Engineer: The target is a RidA family protein from a Verrucomicrobiota bacterium, with this sequence: MYTNRSSAEEIWGQQARQALRNVQTAIEAAGGTLADIVALRIYMVNYKPEQADAVVSALREFFPEDGRPASTWIGVSTLAVSNFLIEIEATAVLE

The starting design is this 85-residue minibinder: DEDEEELRIWISVLVGAEGRALFQVELELRRGDKDPRYAMLVLLASPDPDGARRILAEEVRELRAEFDDDDDDAPRVVRVVLDDD

How does it sit?

Analyst: The structures and outcomes here all come from computation, and none has been measured. The binder's first strand runs antiparallel to the target strand spanning L85 to L94, joined by backbone hydrogen bonds from binder L7, I9, I11, V13 and V15. The side chains of the last three face the target helix running from Q15 to A30, which the binder's first helix also covers. On the sheet's other face, binder L14, R20 and L22 gather around the target's loop residue F84.

Engineer: How does G16→L, at the end of the binder's first strand, stack up against the start?

Analyst: Behind it in predicted binding, so the start remains the running best. The glycine backbone hydrogen-bonds to target Q15. Leucine touches target F84 instead, and binder V15 loses its backbone bond to target L85. The new hydrophobic contact apparently cannot repay the disturbed backbone.

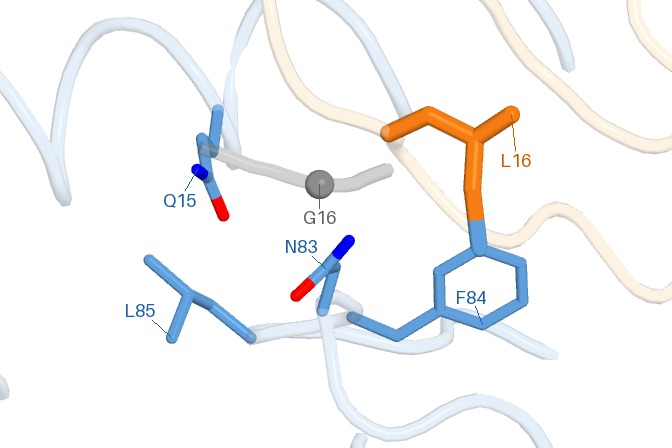
G16→L near target Q15, N83, F84 and L85, with the old side chain gray, the new one orange and target residues blue. Each close-up shows one of several predicted models, with close polar atoms joined by dashes; some don't hold up in repeat predictions, and the text doesn't count them.

Engineer: Summarise what G16→I does to binding.

Analyst: Predicted binding is greatly reduced. Isoleucine reaches target N83 and F84, but the Q15 bond goes again, and the binder's helix loses touch with target R21 and N22. Glycine may allow a backbone shape here that other residues resist.

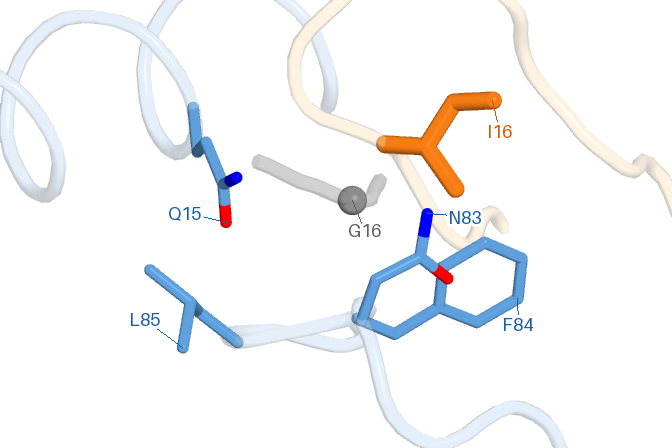
G16→I with target Q15, N83, F84 and L85.

Engineer: Does I11→L, midway along that strand, undermine the running best?

Analyst: No, it is predicted to keep pace, though without a gain it isn't adopted. Leucine retains the backbone bond to target A90 and the contacts with V23 and A26, losing the one with I27. This hydrophobic patch seems to accept either shape.

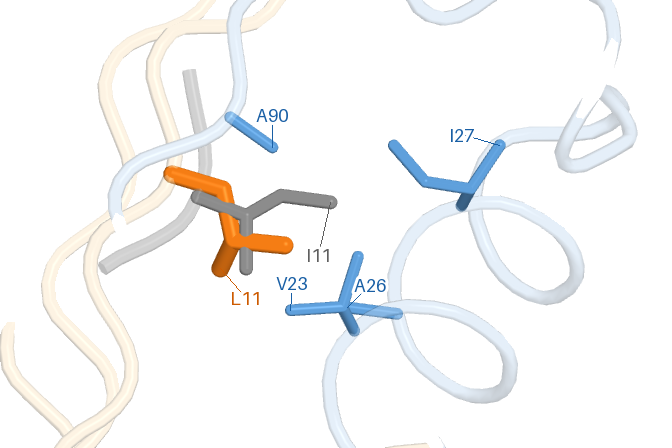
I11→L with target V23, A26, I27 and A90.

Engineer: Where does R64→V, in the binder's first helix, stand?

Analyst: Roughly level, as modelled. Arginine rests against target A30 and hydrogen-bonds to its backbone. Valine keeps only the nonpolar contact, while binder R61 picks up target A29. The hydrogen bond looks dispensable.

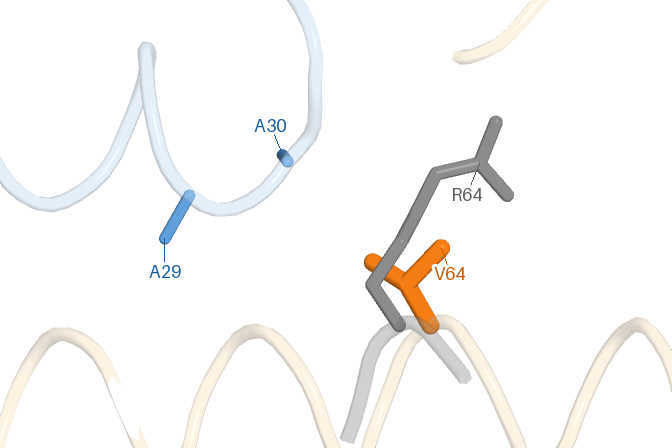
R64→V with target A29 and A30.

Engineer: What is the binding consequence of L7→F, early in the first strand?

Analyst: Essentially none is predicted. Both residues lie against target L94 and bond to its backbone, so the ring seems merely to repeat leucine's job.

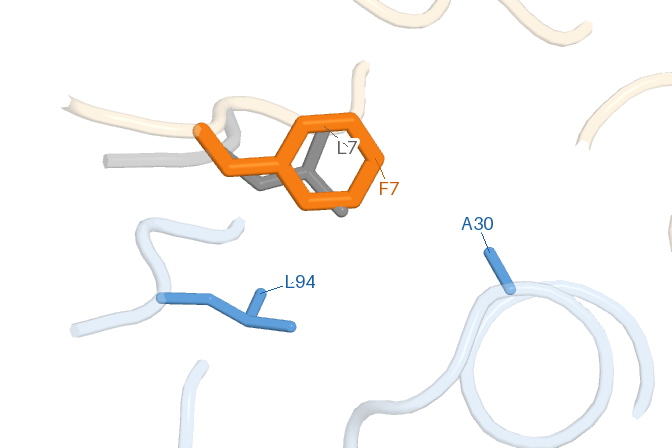
L7→F with target A30 and L94.

Engineer: Does E6→M, next door, undercut the running best?

Analyst: No, predicted binding holds steady. Methionine touches target V93 just as glutamate does, suggesting that charge matters little at this end of the strand.

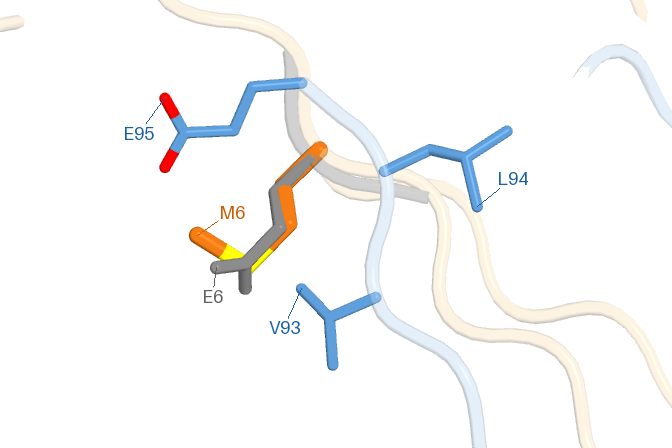
E6→M with target V93, L94 and E95.

Engineer: How does F23→Q, in the binder's second strand, compare?

Analyst: About even in the predictions. Phenylalanine leans on target N22, whereas glutamine only grazes N22 and A26. With binder R53 and L56 gaining contact with target A29, the interface appears to manage without the ring.

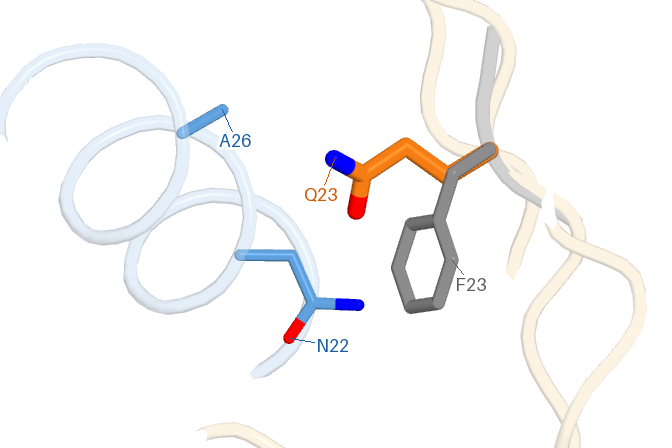
F23→Q with target N22 and A26.

Engineer: Sum up the effect of S12→R, in the first strand.

Analyst: Predicted binding is enhanced, and this becomes the running best. Serine hydrogen-bonds to target E87. Arginine instead lies along target E89 and forms a salt bridge with it. A long, positive side chain suits this acidic stretch of strand, which probably explains the gain. Binder A17 also comes against target L85, and R61 against target A29.

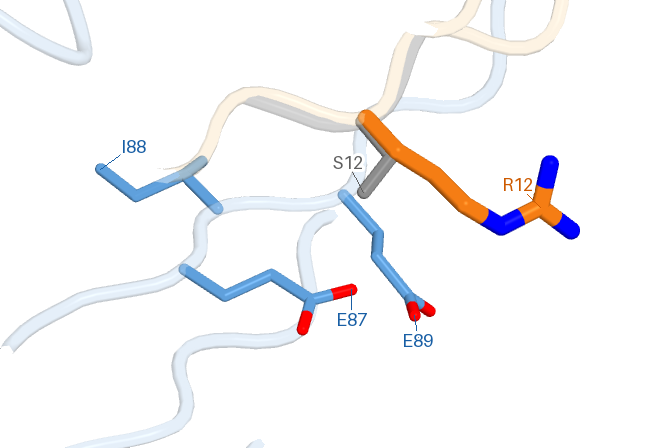
S12→R with target E87, I88 and E89.

Engineer: Does I9→W, in the same strand, undermine what that design does well?

Analyst: Yes, predicted binding falls sharply. Isoleucine sits against target L94 and bonds to the backbone of A92. Tryptophan touches target A30 and L94 but forfeits that bond, and binder L7 loses its side-chain contact with L94. The large ring probably pushes the paired strands apart.

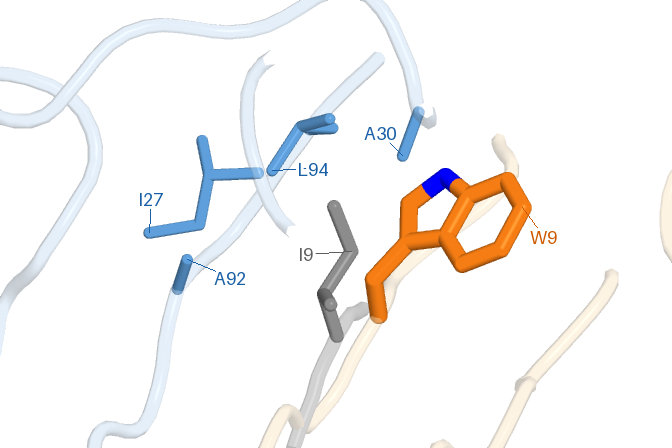
I9→W with target I27, A30, A92 and L94.

Engineer: How does L22→Y, in the second strand, stack up?

Analyst: It is predicted to fall behind. Tyrosine keeps leucine's contact with target F84 and adds V81, but binder A17 loses target L85 and R61 loses target A29. The bigger residue may shift how the binder sits, though the contacts don't settle the cause.

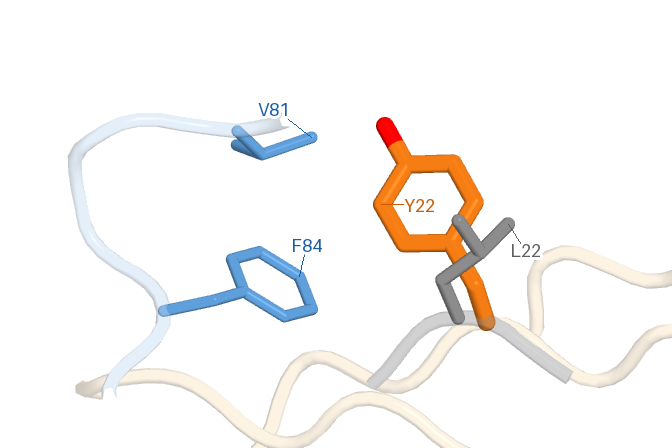
L22→Y with target V81 and F84.

Engineer: What does R20→L, on the same strand, mean for binding?

Analyst: The prediction is about the same. Arginine only brushes target F84 in the running best, and leucine meets it more fully, as suits an aromatic neighbour. Binder G19, however, loses its backbone bond to target Q18, perhaps cancelling any benefit.

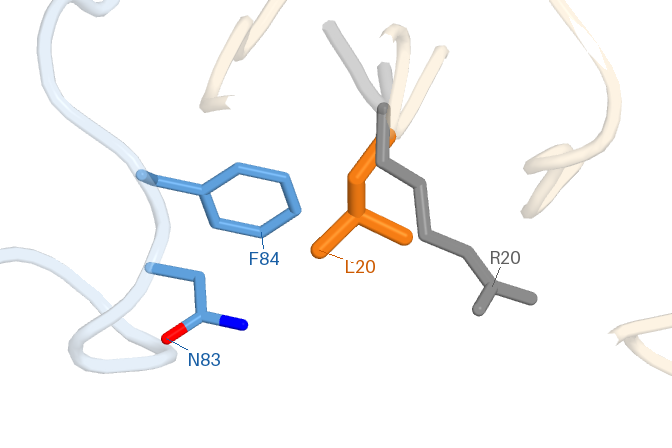
R20→L with target N83 and F84.

Engineer: Does R8→H, in the first strand, weaken the running best?

Analyst: No, it keeps pace in the model. Arginine skims target A92 and V93, while histidine settles against V93. That closer contact seems to contribute little.

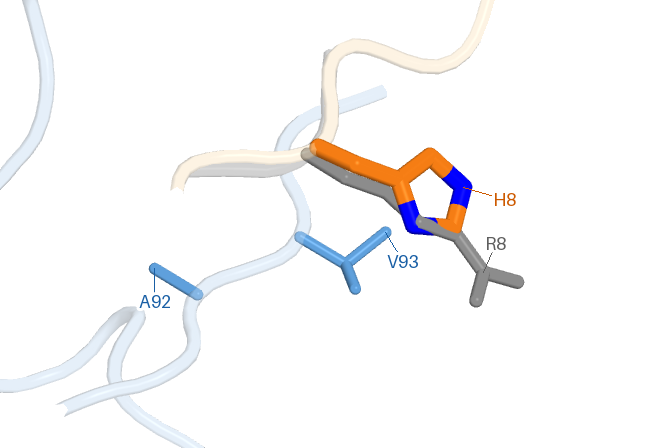
R8→H with target A92 and V93.

Engineer: Where does A17→I, in the loop after the first strand, rank?

Analyst: Roughly level in predicted binding. Either residue touches target L85 and makes a backbone bond with N83, so the added bulk finds no new partner.

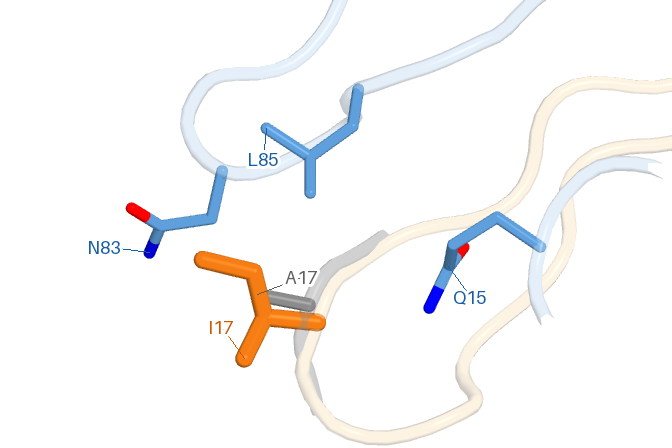
A17→I with target Q15, N83 and L85.

Engineer: Summarise the consequence of V15→L, near the first strand's end.

Analyst: Binding is predicted to improve, making this the running best, with R12 carried along. Leucine preserves valine's backbone bonds to target L85 and I86 and its contacts with Q18 and A19, and also reaches Q15 and I86. The longer side chain probably fills the space between target helix and strand more completely. Binder P49 also meets target Q18, although G19 loses its bond to that residue.

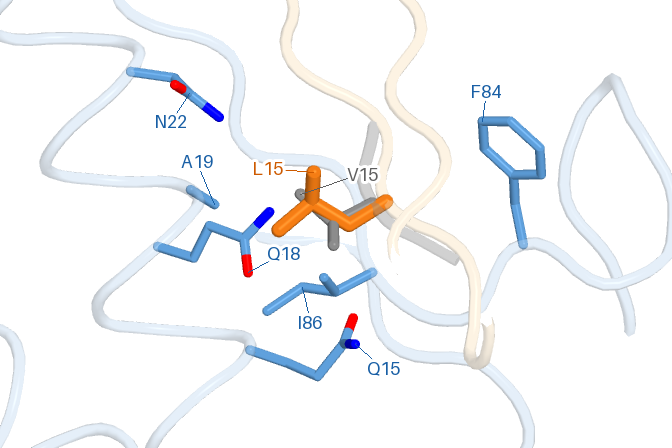
V15→L with target Q15, Q18, A19, N22, F84 and I86.

Engineer: Does W10→V, in that strand, undermine this design?

Analyst: No, its predicted binding is similar. Tryptophan lies over target T91. Valine touches target E89 instead, and binder R8 takes over at T91, so a large ring seems unnecessary.

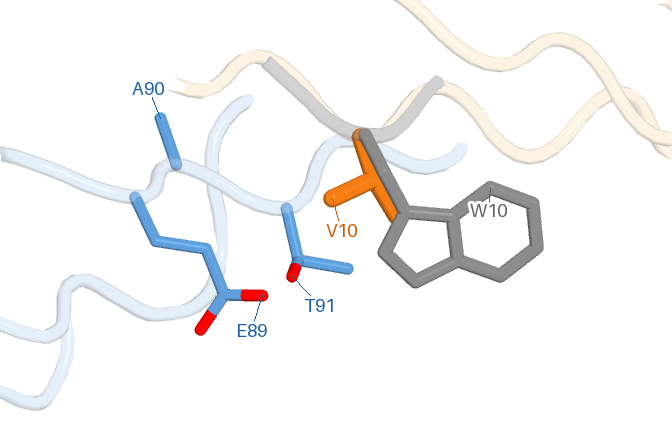
W10→V with target E89, A90 and T91.

Engineer: How does I9→L compare with the running best?

Analyst: About level, by prediction. Isoleucine here touches target A30 and L94. Leucine keeps both, adds I27 and, unlike tryptophan, preserves the backbone bond to A92. An aliphatic residue of the same size appears to fit.

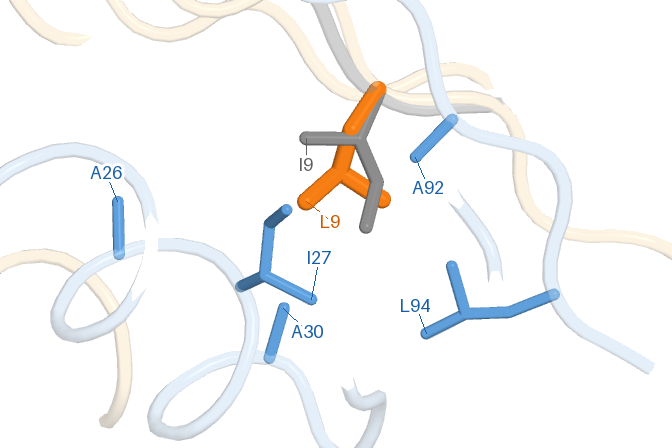
I9→L with target A26, I27, A30, A92 and L94.

Engineer: What does G16→A do to binding?

Analyst: It reduces predicted binding severely. Like leucine and isoleucine, alanine touches target F84 and gives up the backbone bond to target Q15. Since even a methyl group is so costly, the likely requirement is glycine's backbone freedom or its lack of any side chain.

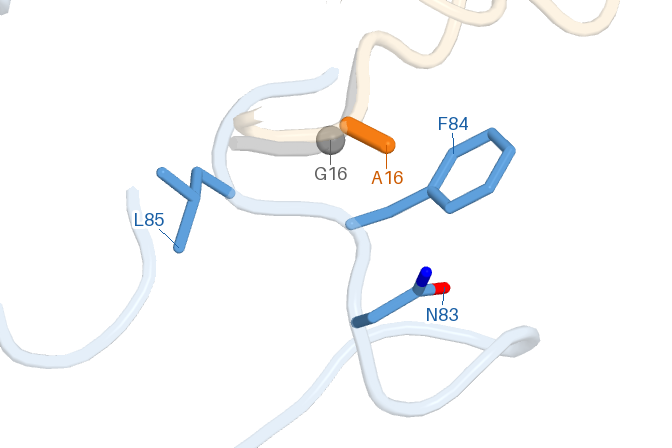
G16→A with target N83, F84 and L85.

Engineer: Does I9→Y undercut the running best?

Analyst: Yes, heavily in the prediction, and the model cannot place this design reliably. No contacts can be set against isoleucine's with target A30, A92 and L94. Together with tryptophan, it suggests that large aromatics don't fit here.

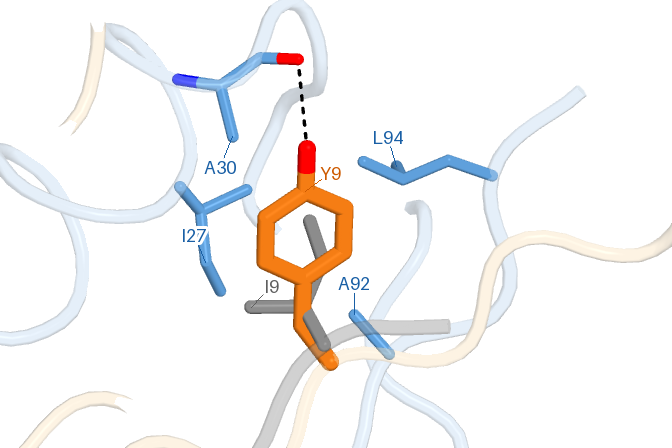
I9→Y with target I27, A30, A92 and L94.

Engineer: How does L14→A, in the first strand, stack up?

Analyst: Roughly level in computed binding. Alanine still touches target F84 and E87, as leucine does, so the extra length seems to add little.

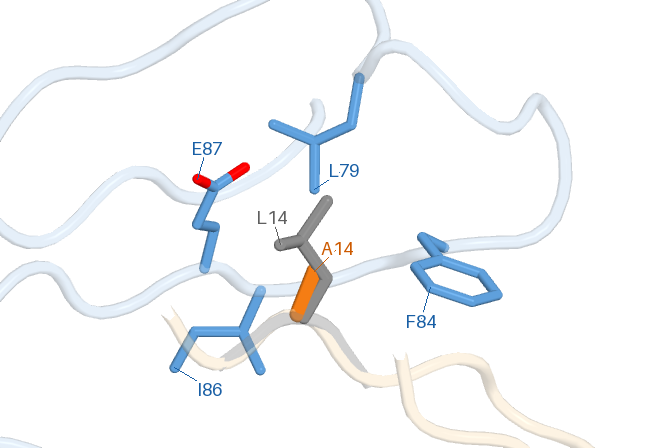
L14→A with target L79, F84, I86 and E87.

Engineer: Which design is best overall?

Analyst: The one carrying S12→R and V15→L. It is predicted to bind better than the start, and its interface is modelled with confidence. Its sequence is: DEDEEELRIWIRVLLGAEGRALFQVELELRRGDKDPRYAMLVLLASPDPDGARRILAEEVRELRAEFDDDDDDAPRVVRVVLDDD

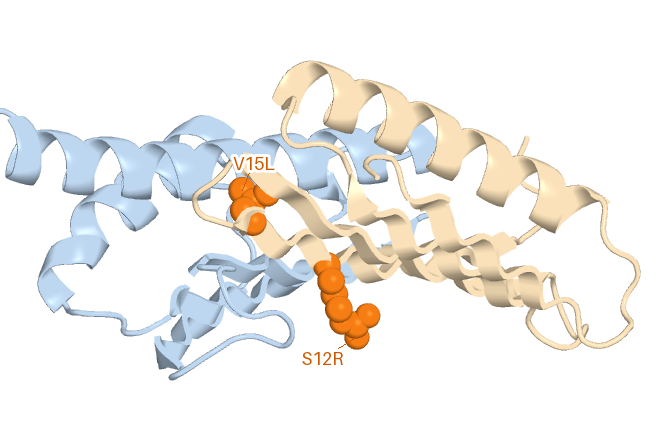
The final complex, with the target pale blue, the binder pale orange and the changed side chains, R12 and L15, as orange spheres.

Engineer: What does this target want from a binder?

Analyst: The predictions favor a strand paired with target L85 to L94 through the backbone of binder positions 7, 9, 11, 13 and 15, with aliphatic side chains facing the target helix. Isoleucine or leucine serves at 9 and 11, and leucine beats valine at 15. V13 and the binder helix's L56 and V60 also cover that helix, though no change tests them.

On the opposite face, the predictions favor arginine at binder position 12, pairing with target E89, and leucine over tyrosine at 22, beside target F84. Position 16 should stay glycine, with its backbone bond to target Q15. Binder positions 6, 7, 8, 10, 14, 17, 20, 23 and 64 each tolerate the one change tried, without a predicted gain.

Above all, the predictions argue against large aromatics at binder position 9 and a side chain at 16. Wherever those changes yield a usable structure, they trade a backbone hydrogen bond for a new side-chain contact, and predicted binding suffers.